The binder covered an acidic patch on Ac75 from Alphabaculovirus, formed by a short loop, the aspartate-rich helix after it and the edges of neighbouring helices.

Target sequence: MDFFRNFVNQMVTSMPIVTKVAYVNVHIKNYMKELERDDTFRHKFITILQMFIDRQITVEDMCQIMDAVDGLKLTRRQIEYLVNRVYYNDHIILILQSYVRNHHLDDDQIDDLAQFLVHEINNAIIYAK

Starting antibody Fv: VH: EVQLVESGGGLVQPGGSLRLSCAASGFTINDYYIHWVRQSPGKGLEWVARIKRNTGIIRYADSVKGRFTISADTSKNTAYLQMNSLRAEDTAIYYCSRSNTSKNTAIDYWGQGTLVTVSS VL: DIQMTQSPILLSASVGDRVTITCRASQDINNFLAWYQQRTNGSPRLLIYSASSLASGVPSRFSGSRSGTDFTLTISSLQPEDIADYYCQQHKSSPRTFGAGTKVEIK

The two are predicted to dock like this:
């Protein structure tokens, strides 16, 4: 867990932005394929995502969800920053709603999501310590 | 009124260069994917490239990669396609078009097209 | 690349006929399928997005449907102004790809 997280952090931090976006793009695609393989997991994910879109999830709930998912560990303040950035981005909300409806995203939606995540996570690391 | 107006097409020799412009009105190009799609009698409709200026993400068809460059100037609300090392097979009507998430990312508006002819 | 196989290439029908155009995707594209109309000397016009959603200003005689990787555009009662070329486009995966087109004419 910590070794993998540290390896991912080094890759994301040391790479050009274009390379980080390409990496996150591939990760999103792979995660979606995992969701396609497991109906129970996919429906739980969609339920949580719909609750998030409807503002029914607290920052504390999000912190617990992030701890349960492999990847970069973020501080509570960084998670608050990111949640706020998502809610104030109508385009990203529309992408999340599209996933809830279709259970799929296209390559343009994935590119936009990947770019958003890289940009906002980098900003959260720099400015929301 | 959403409008996309292409210009810059014309006759050019193989190996030559040409720059197409796509002037947008009725919307801000920064928030949309802007696509170039070309149409020829032999190949039909063929997607060429797209850009979303606010994210900076660009994609090209393999057939034009390394020869064509898509760009956008938000101050002029205009997208561009720089075409270098032109070949006879690049002969087509070039359309500018847009998409965003509101129509499940389908292209919802097309310009009138500009004709590019690559011939000796 | 995802190939879109469109049929028929040419469709001749009478005014009032129900006409059907099909596209088959070479792999799963979910509902990321759009239908376009192109009249002579015109630009493509969006008819259907998300496989079955009617675009604004498009007459209700147009409809779209999906069965797996097979997609259908239907005109329930062909009108003279429907003389055009029709194209499907997939946009699940880059590059976006189009069917070869169907020419619809009045016999």
């Amino acid at each position: 867990m910590d070794f993998f997280r540290n390896f991912v952090n080094q890759m994301v931090t040391s790479m050009p932005i274009v390379t980080k976006v390409a990496y996150v793009n591939v990760h999103i695609k792979n995660y979606m394929k995992e969701l396609e393989r497991d109906d129970t997991f996919r429906h739980k994910f969609i339920t949580i995502l719909q609750m998030f879109i409807d503002r029914q999830i607290t920052v504390e709930d999000m912190c617990q969800i992030m701890d349960a998912v492999d990847g970069l560990k973020l501080t509570r303040r960084q998670i608050e920053y990111l949640v706020n950035r998502v809610y104030y981005n109508d385009h990203i909300i529309l992408i999340l709603q599209s996933y809830v409806r279709n259970h799929h995203l296209d390559d343009d939606q994935i590119d936009d999501l990947a770019q958003f995540l890289v940009h906002e996570i980098n900003n959260a690391i720099i400015y929301a310590k | 009124e959403v409008q996309l107006v292409e210009s810059g097409g014309g006759l050019v020799q193989p190996g030559g260069s040409l720059r197409l412009s796509c002037a947008a009105s009725g919307f801000t190009i920064n928030d949309y994917y802007i696509h170039w799609v070309r149409q020829s009698p032999g190949k039909g409709l063929e997607w060429v490239a797209r850009i979303k200026r606010n994210t900076g993400i660009i994609r090209y068809a393999d057939s034009v990669k390394g020869r064509f460059t898509i760009s956008a100037d938000t101050s002029k609300n205009t997208a561009y396609l720089q075409m270098n090392s032109l070949r006879a097979e690049d002969t087509a009507i070039y359309y500018c078009s847009r998409s965003n998430t509101s129509k499940n990312t389908a292209i919802d508006y097309w310009g009138q097209g500009t004709l590019v002819t690559v011939s000796s | 690349d995802i190939q879109m196989t469109q049929s028929p290439i040419l469709l001749s029908a009478s005014v009032g006929d129900r006409v059907t155009i099909t596209c088959r995707a070479s792999q799963d594209i979910n509902n990321f399928l759009a239908w376009y109309q192109q009249r002579t000397n015109g630009s493509p016009r969006l008819l259907i997005y998300s496989a079955s959603s009617l675009a604004s200003g498009v007459p209700s005689r147009f409809s779209g449907s999906r069965s797996g990787t097979d997609f259908t555009l239907t005109i329930s009662s062909l009108q003279p102004e429907d003389i055009a070329d029709y194209y499907c486009q997939q946009h699940k995966s880059s590059p976006r790809t189009f069917g070869a087109g169907t020419k619809v004419e009045i016999k």

Binder residues are marked HC (heavy chain) or LC (light chain), unmarked residues are the target's, and numbering is sequential along each chain. All structures and binding outcomes were computed, and none was measured.

Initially, HC Arg50, HC Lys52, HC Arg59 and LC Arg96 formed salt bridges with the cluster of Asp108, Asp111 and Asp112, while LC Phe32 lay against the loop from His104 to Asp106. Each step mutated the best design so far, called the reference, and was compared with it.

## Step 1

HC Lys103Gly, LC Phe32Tyr and LC Ser94Tyr gave a predicted gain and became the reference. LC Tyr32 kept the ring packing and added hydrogen bonds to the backbone of His104 and Asp106. LC Tyr94 settled against Asp107 and Asp108, hydrogen bonding to the latter. HC 103 made no steady contact either way, so the tyrosines were the likelier contributors.

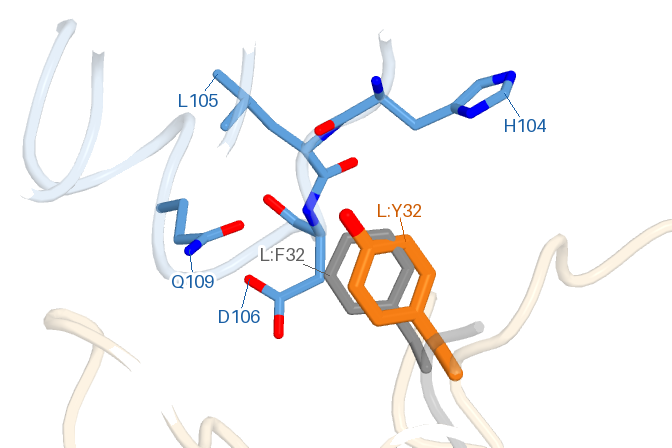
LC Phe32Tyr, with the old side chain gray, the new one orange, and target His104, Leu105 and Asp106 blue. These views use one predicted model apiece and draw its polar contacts as dashes; only those that persist from model to model count as bonds in the text.

## Step 2

HC Tyr33Phe, HC Arg59His and LC Arg96Tyr caused a large predicted loss. The variant could not be placed reliably. It lacked the hydroxyl that had bonded to Asp112 and two arginines that had paired with Asp106, Asp108 and Asp111, probably leaving too few partners for these carboxylates.

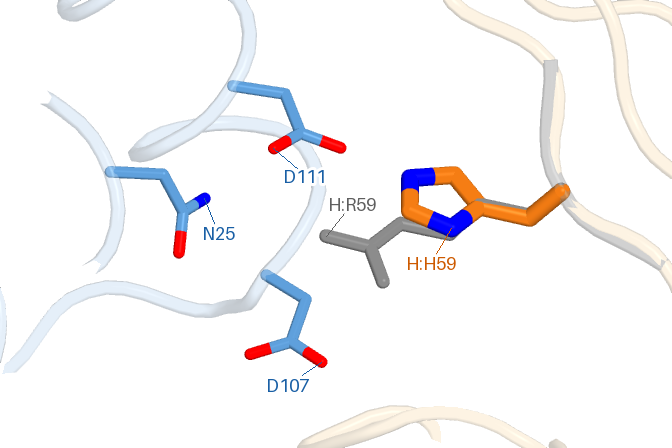
HC Arg59His, laid onto the earlier pose, near Asn25, Asp107 and Asp111.

## Step 3

HC Lys52Arg with LC Lys92Gly was predicted to weaken binding. Arginine preserved the Asp112 salt bridge, and glycine the backbone hydrogen bond with Asp107. Only the packing of HC Ser102 against Leu94 disappeared, so the contacts explained little.

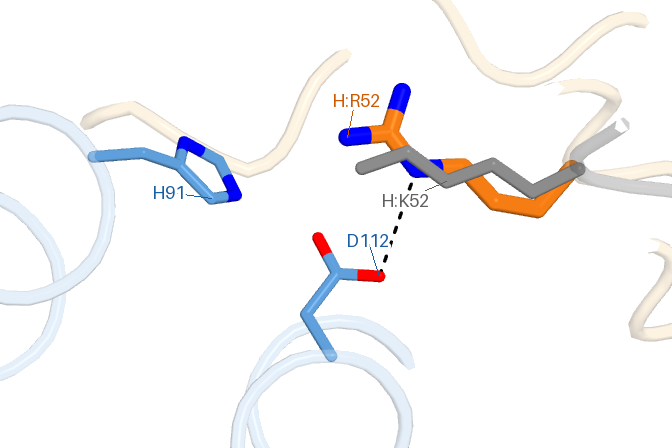
HC Lys52Arg beside target His91 and Asp112.

## Step 4

With HC Thr101Tyr, LC Tyr32Trp and LC Arg96Leu, the modelled interface deteriorated sharply. The threonine had hydrogen bonded to target His91, Gln109 and Asp112, whereas the bulkier tyrosine found no stable partner. Leucine gave up the salt bridges to Asp106 and Asp108. Tryptophan still covered the loop, but without bonding to its backbone.

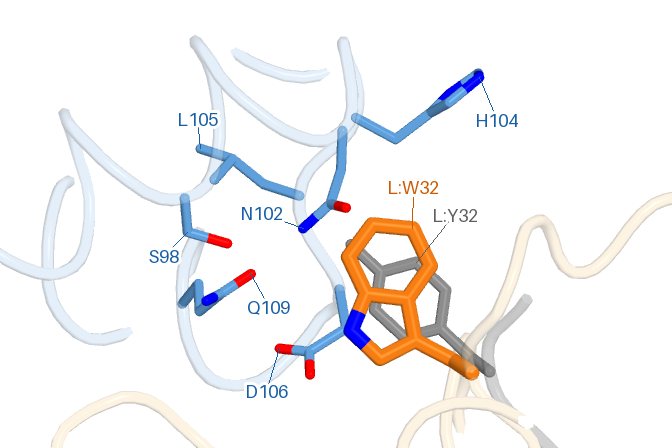
LC Tyr32Trp with Asn102, His104, Leu105 and Asp106.

## Step 5

HC Ser102Ala and LC Asn30Tyr were predicted to improve binding, and both were carried forward. Alanine rested against target His91 as well as Leu94, a plausible setting for a methyl group. The longer tyrosine stayed against His104 but moved its hydrogen bond from that residue to Glu36, reaching another helix.

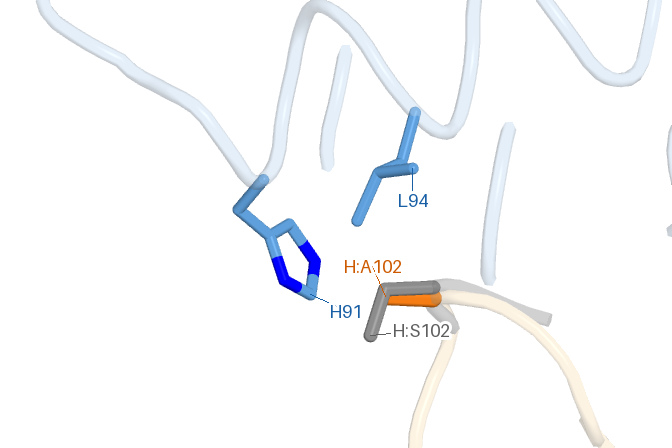
HC Ser102Ala beside target His91 and Leu94.

## Step 6

After LC Pro95Thr and LC Arg96Lys, the modelled interface improved, giving a new reference. Lysine kept the Asp108 salt bridge, and LC 95 had no steady contact before or after. Elsewhere, LC His91 regained a hydrogen bond to Asp106 and HC Ile57 traded Val21 for Gln115, while LC Tyr94 lost its bond to Asp108. This mixed exchange suggested a subtle reseating, attributable to neither mutation alone.

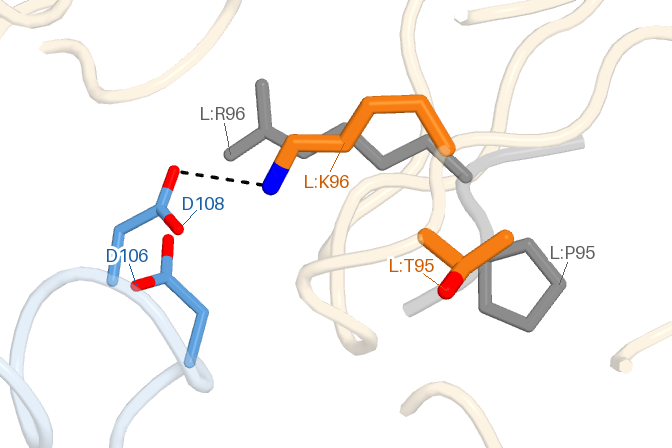
LC Arg96Lys and LC Pro95Thr with Asp106 and Asp108.

## Step 7

HC Thr101Val and the reversion LC Lys96Arg produced a predicted loss. Valine matches threonine in size but lacks its hydroxyl: it still touched target His91 and Asp112, yet hydrogen bonded to neither. Arginine retained the Asp108 salt bridge, making the missing hydroxyl the more visible, though unproven, cause.

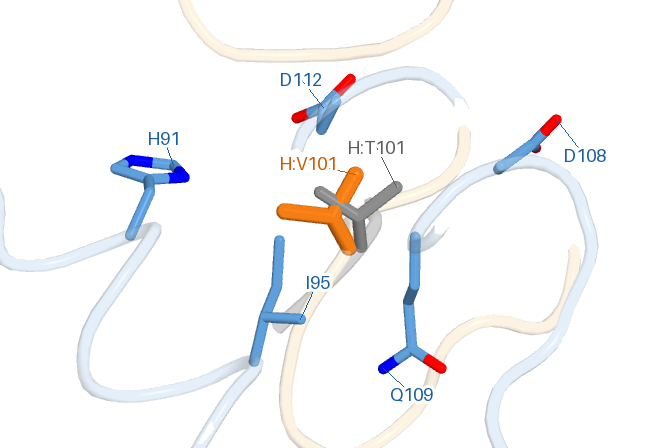
HC Thr101Val among target His91, Ile95, Gln109 and Asp112.

## Step 8

Together, HC Tyr33Arg and LC Tyr32Phe were predicted to impair binding. Arginine formed a salt bridge with Asp112, but HC Thr101 lost its hold on Asp108 and Gln109. Phenylalanine covered the loop without any of tyrosine's hydrogen bonds. The new charge pair apparently could not offset these losses.

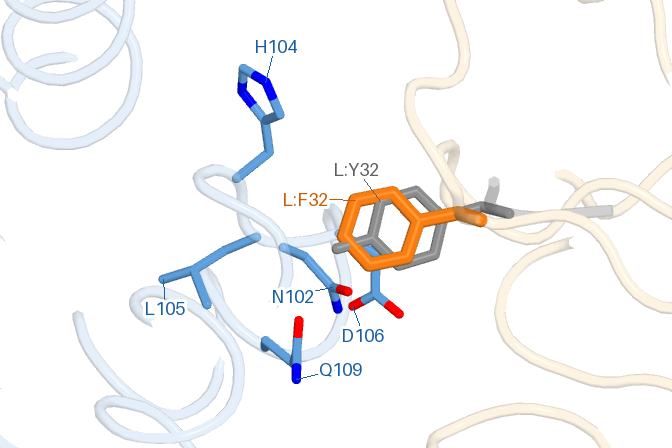
LC Tyr32Phe against His104, Leu105 and Asp106.

## Step 9

HC Ala102Leu plus LC Tyr94His led to a predicted loss. Although histidine added a hydrogen bond to Asp111, leucine only grazed Leu94, where alanine had packed, and HC Thr101 lost its bond to target His91. The larger side chain may have unsettled this heavy-chain loop.

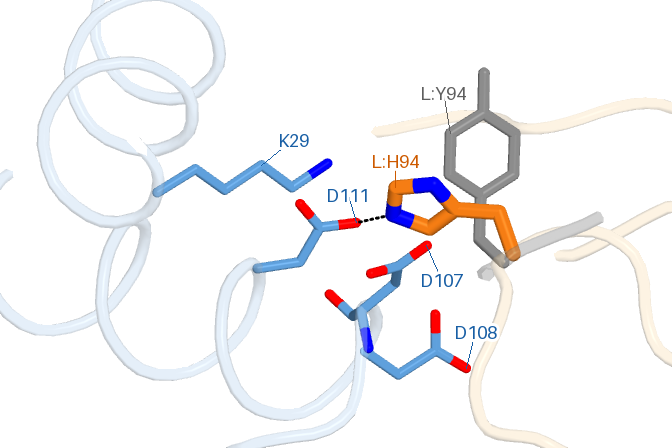
LC Tyr94His near Asp107, Asp108 and Asp111.

## Step 10

HC Tyr33Arg, LC Tyr30Thr and LC Tyr32Arg were predicted to weaken binding greatly. Both arginines found aspartates, but the ring packing of LC 32 against His104 and Leu105 vanished, and LC Thr30 fell short of Glu36. HC Thr101 again let go of Asp108 and Gln109. Extra positive charge seemed a poor substitute for fit.

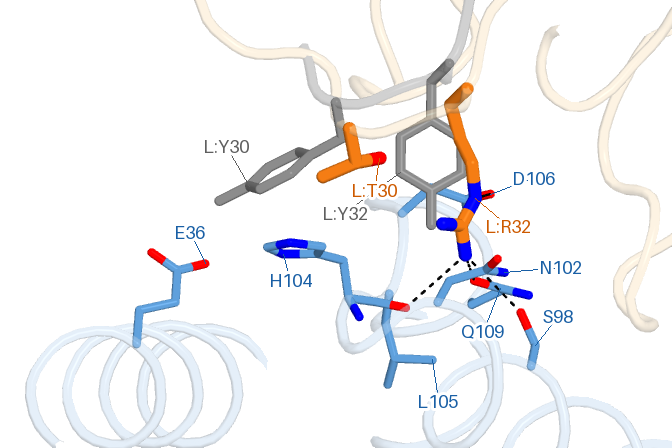
LC Tyr32Arg and LC Tyr30Thr with Glu36, His104, Leu105 and Asp106.

## Step 11

HC Arg50Leu and HC Thr101Ser brought a large predicted loss, with no dependable model of the complex. Leucine could not replace arginine's salt bridges to Asp108 and Asp111, the likeliest explanation, though losing threonine's methyl group may also have mattered.

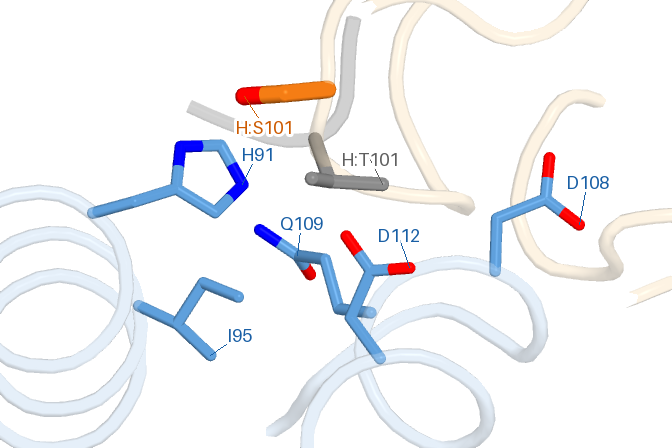
HC Thr101Ser, superimposed on the earlier pose, near target His91, Asp108, Gln109 and Asp112.

## Step 12

With LC Tyr30Asn and LC His91Tyr, the modelled interface deteriorated. Asparagine remained against His104 but no longer reached Glu36, and LC Tyr91 merely brushed Asp106, to which histidine had hydrogen bonded. Each mutation thus removed a bond to a carboxylate.

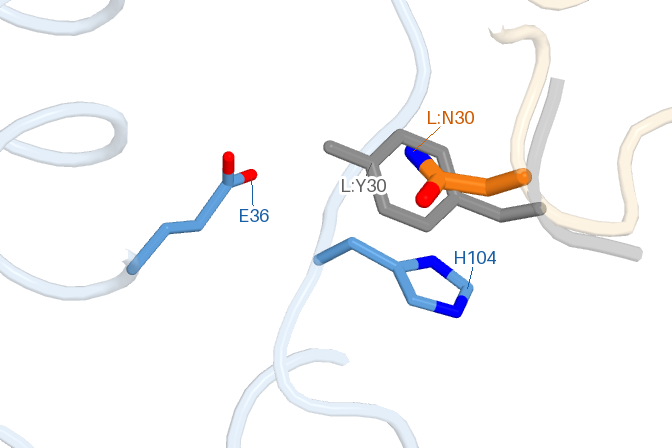
LC Tyr30Asn with Glu36 and His104.

## Step 13

HC Arg50Glu combined with LC Tyr32Phe was predicted to impair binding severely, and no trustworthy arrangement emerged. Glutamate would face Asp108 and Asp111, presumably turning attraction into repulsion, while phenylalanine lacked the hydroxyl for bonding to the loop.

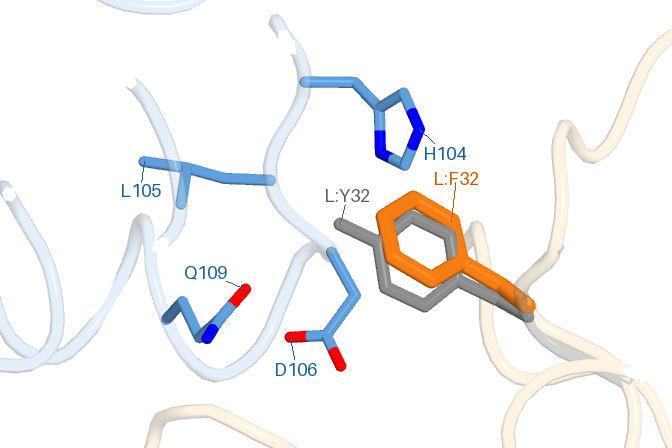
LC Tyr32Phe, laid onto the earlier pose, beside His104, Leu105 and Asp106.

## Step 14

For LC Tyr30Ala and LC Lys96Arg, the predicted loss was large and the binder's position uncertain. Alanine was too short to replace tyrosine against Glu36 and His104. That did not fully explain the severity, since earlier references had docked with LC Arg96 and without this tyrosine.

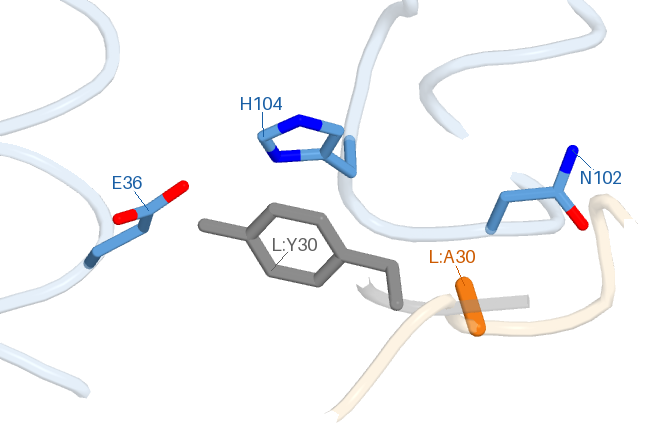
LC Tyr30Ala near Glu36, Asn102 and His104.

## Step 15

HC Tyr33Arg and LC Tyr94Ser resulted in a predicted loss. Arginine paired with Asp108 and Asp112 but gave up tyrosine's packing against the latter. Serine exchanged the Asp107 contacts for a hydrogen bond to Asp108, and LC His91 lost its bond to Asp106. Again, added salt bridges appeared not to compensate.

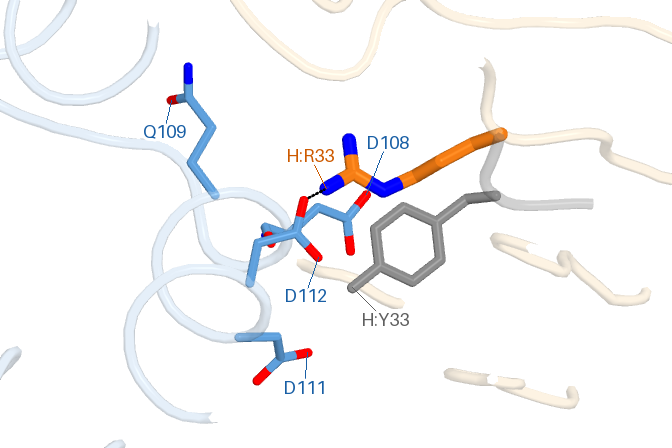
HC Tyr33Arg with Asp108, Gln109, Asp111 and Asp112.

## Step 16

Under HC Tyr33Gln, LC Tyr32Val and LC Tyr94His, the modelled interface deteriorated greatly. Histidine bonded to Asp108 and Asp111, but glutamine and valine scarcely reached the surfaces the rings had covered. The binder shifted and HC Arg50 lost Asp111, suggesting that the tyrosines had collectively helped seat it.

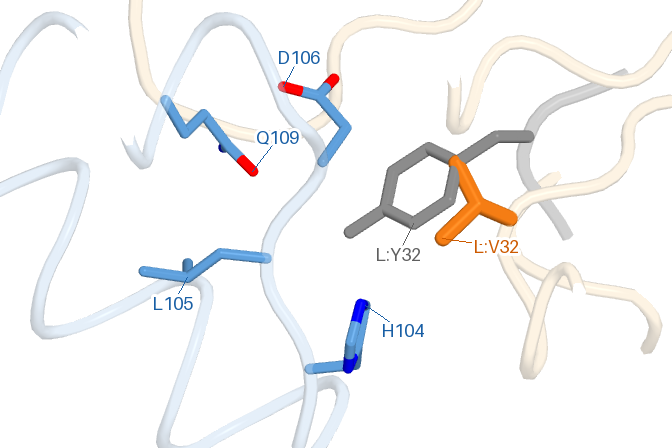
LC Tyr32Val beside His104, Leu105 and Asp106.

## The resulting design

The reference from step 6 was the best overall, a large predicted gain over the start. It carried HC Ser102Ala and HC Lys103Gly, with LC Asn30Tyr, LC Phe32Tyr, LC Ser94Tyr, LC Pro95Thr and LC Arg96Lys.

Final sequence: VH: EVQLVESGGGLVQPGGSLRLSCAASGFTINDYYIHWVRQSPGKGLEWVARIKRNTGIIRYADSVKGRFTISADTSKNTAYLQMNSLRAEDTAIYYCSRSNTAGNTAIDYWGQGTLVTVSS VL: DIQMTQSPILLSASVGDRVTITCRASQDIYNYLAWYQQRTNGSPRLLIYSASSLASGVPSRFSGSRSGTDFTLTISSLQPEDIADYYCQQHKSYTKTFGAGTKVEIK

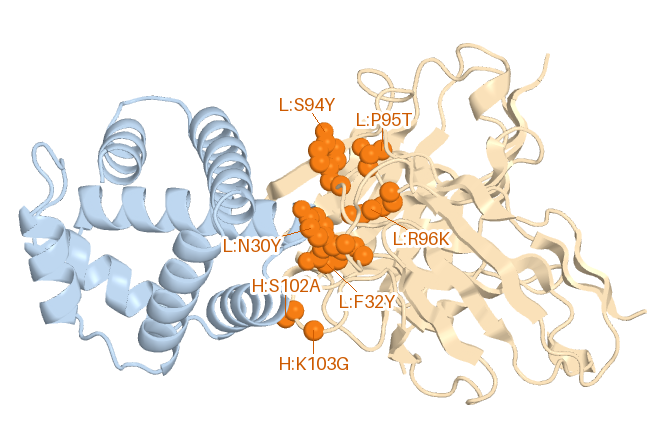
The final complex, with the target pale blue, the binder pale orange and side chains that differ from the start as orange spheres.

## What the predictions favored

Because mutations always came in groups, the preferences at single positions were inferred. Along the acidic helix, the predictions favored basic side chains: HC Arg50 for Asp108 and Asp111, HC Lys52 for Asp112, HC Arg59 for Asp111, and LC Lys96, alongside LC Thr95, for Asp108.

They also favored rings that could both pack and hydrogen bond: LC Tyr32 on the loop, LC Tyr30 towards Glu36, LC Tyr94 at Asp107 and HC Tyr33 at Asp112, with LC His91 bonding to Asp106. Near target His91 and Leu94, they preferred small residues, namely hydroxyl-bearing HC Thr101 and nonpolar HC Ala102.

The changes to avoid were removing the positive charge at HC 50 or LC 96, enlarging HC 101 or HC 102, and replacing the interface tyrosines, even with arginines that made new salt bridges.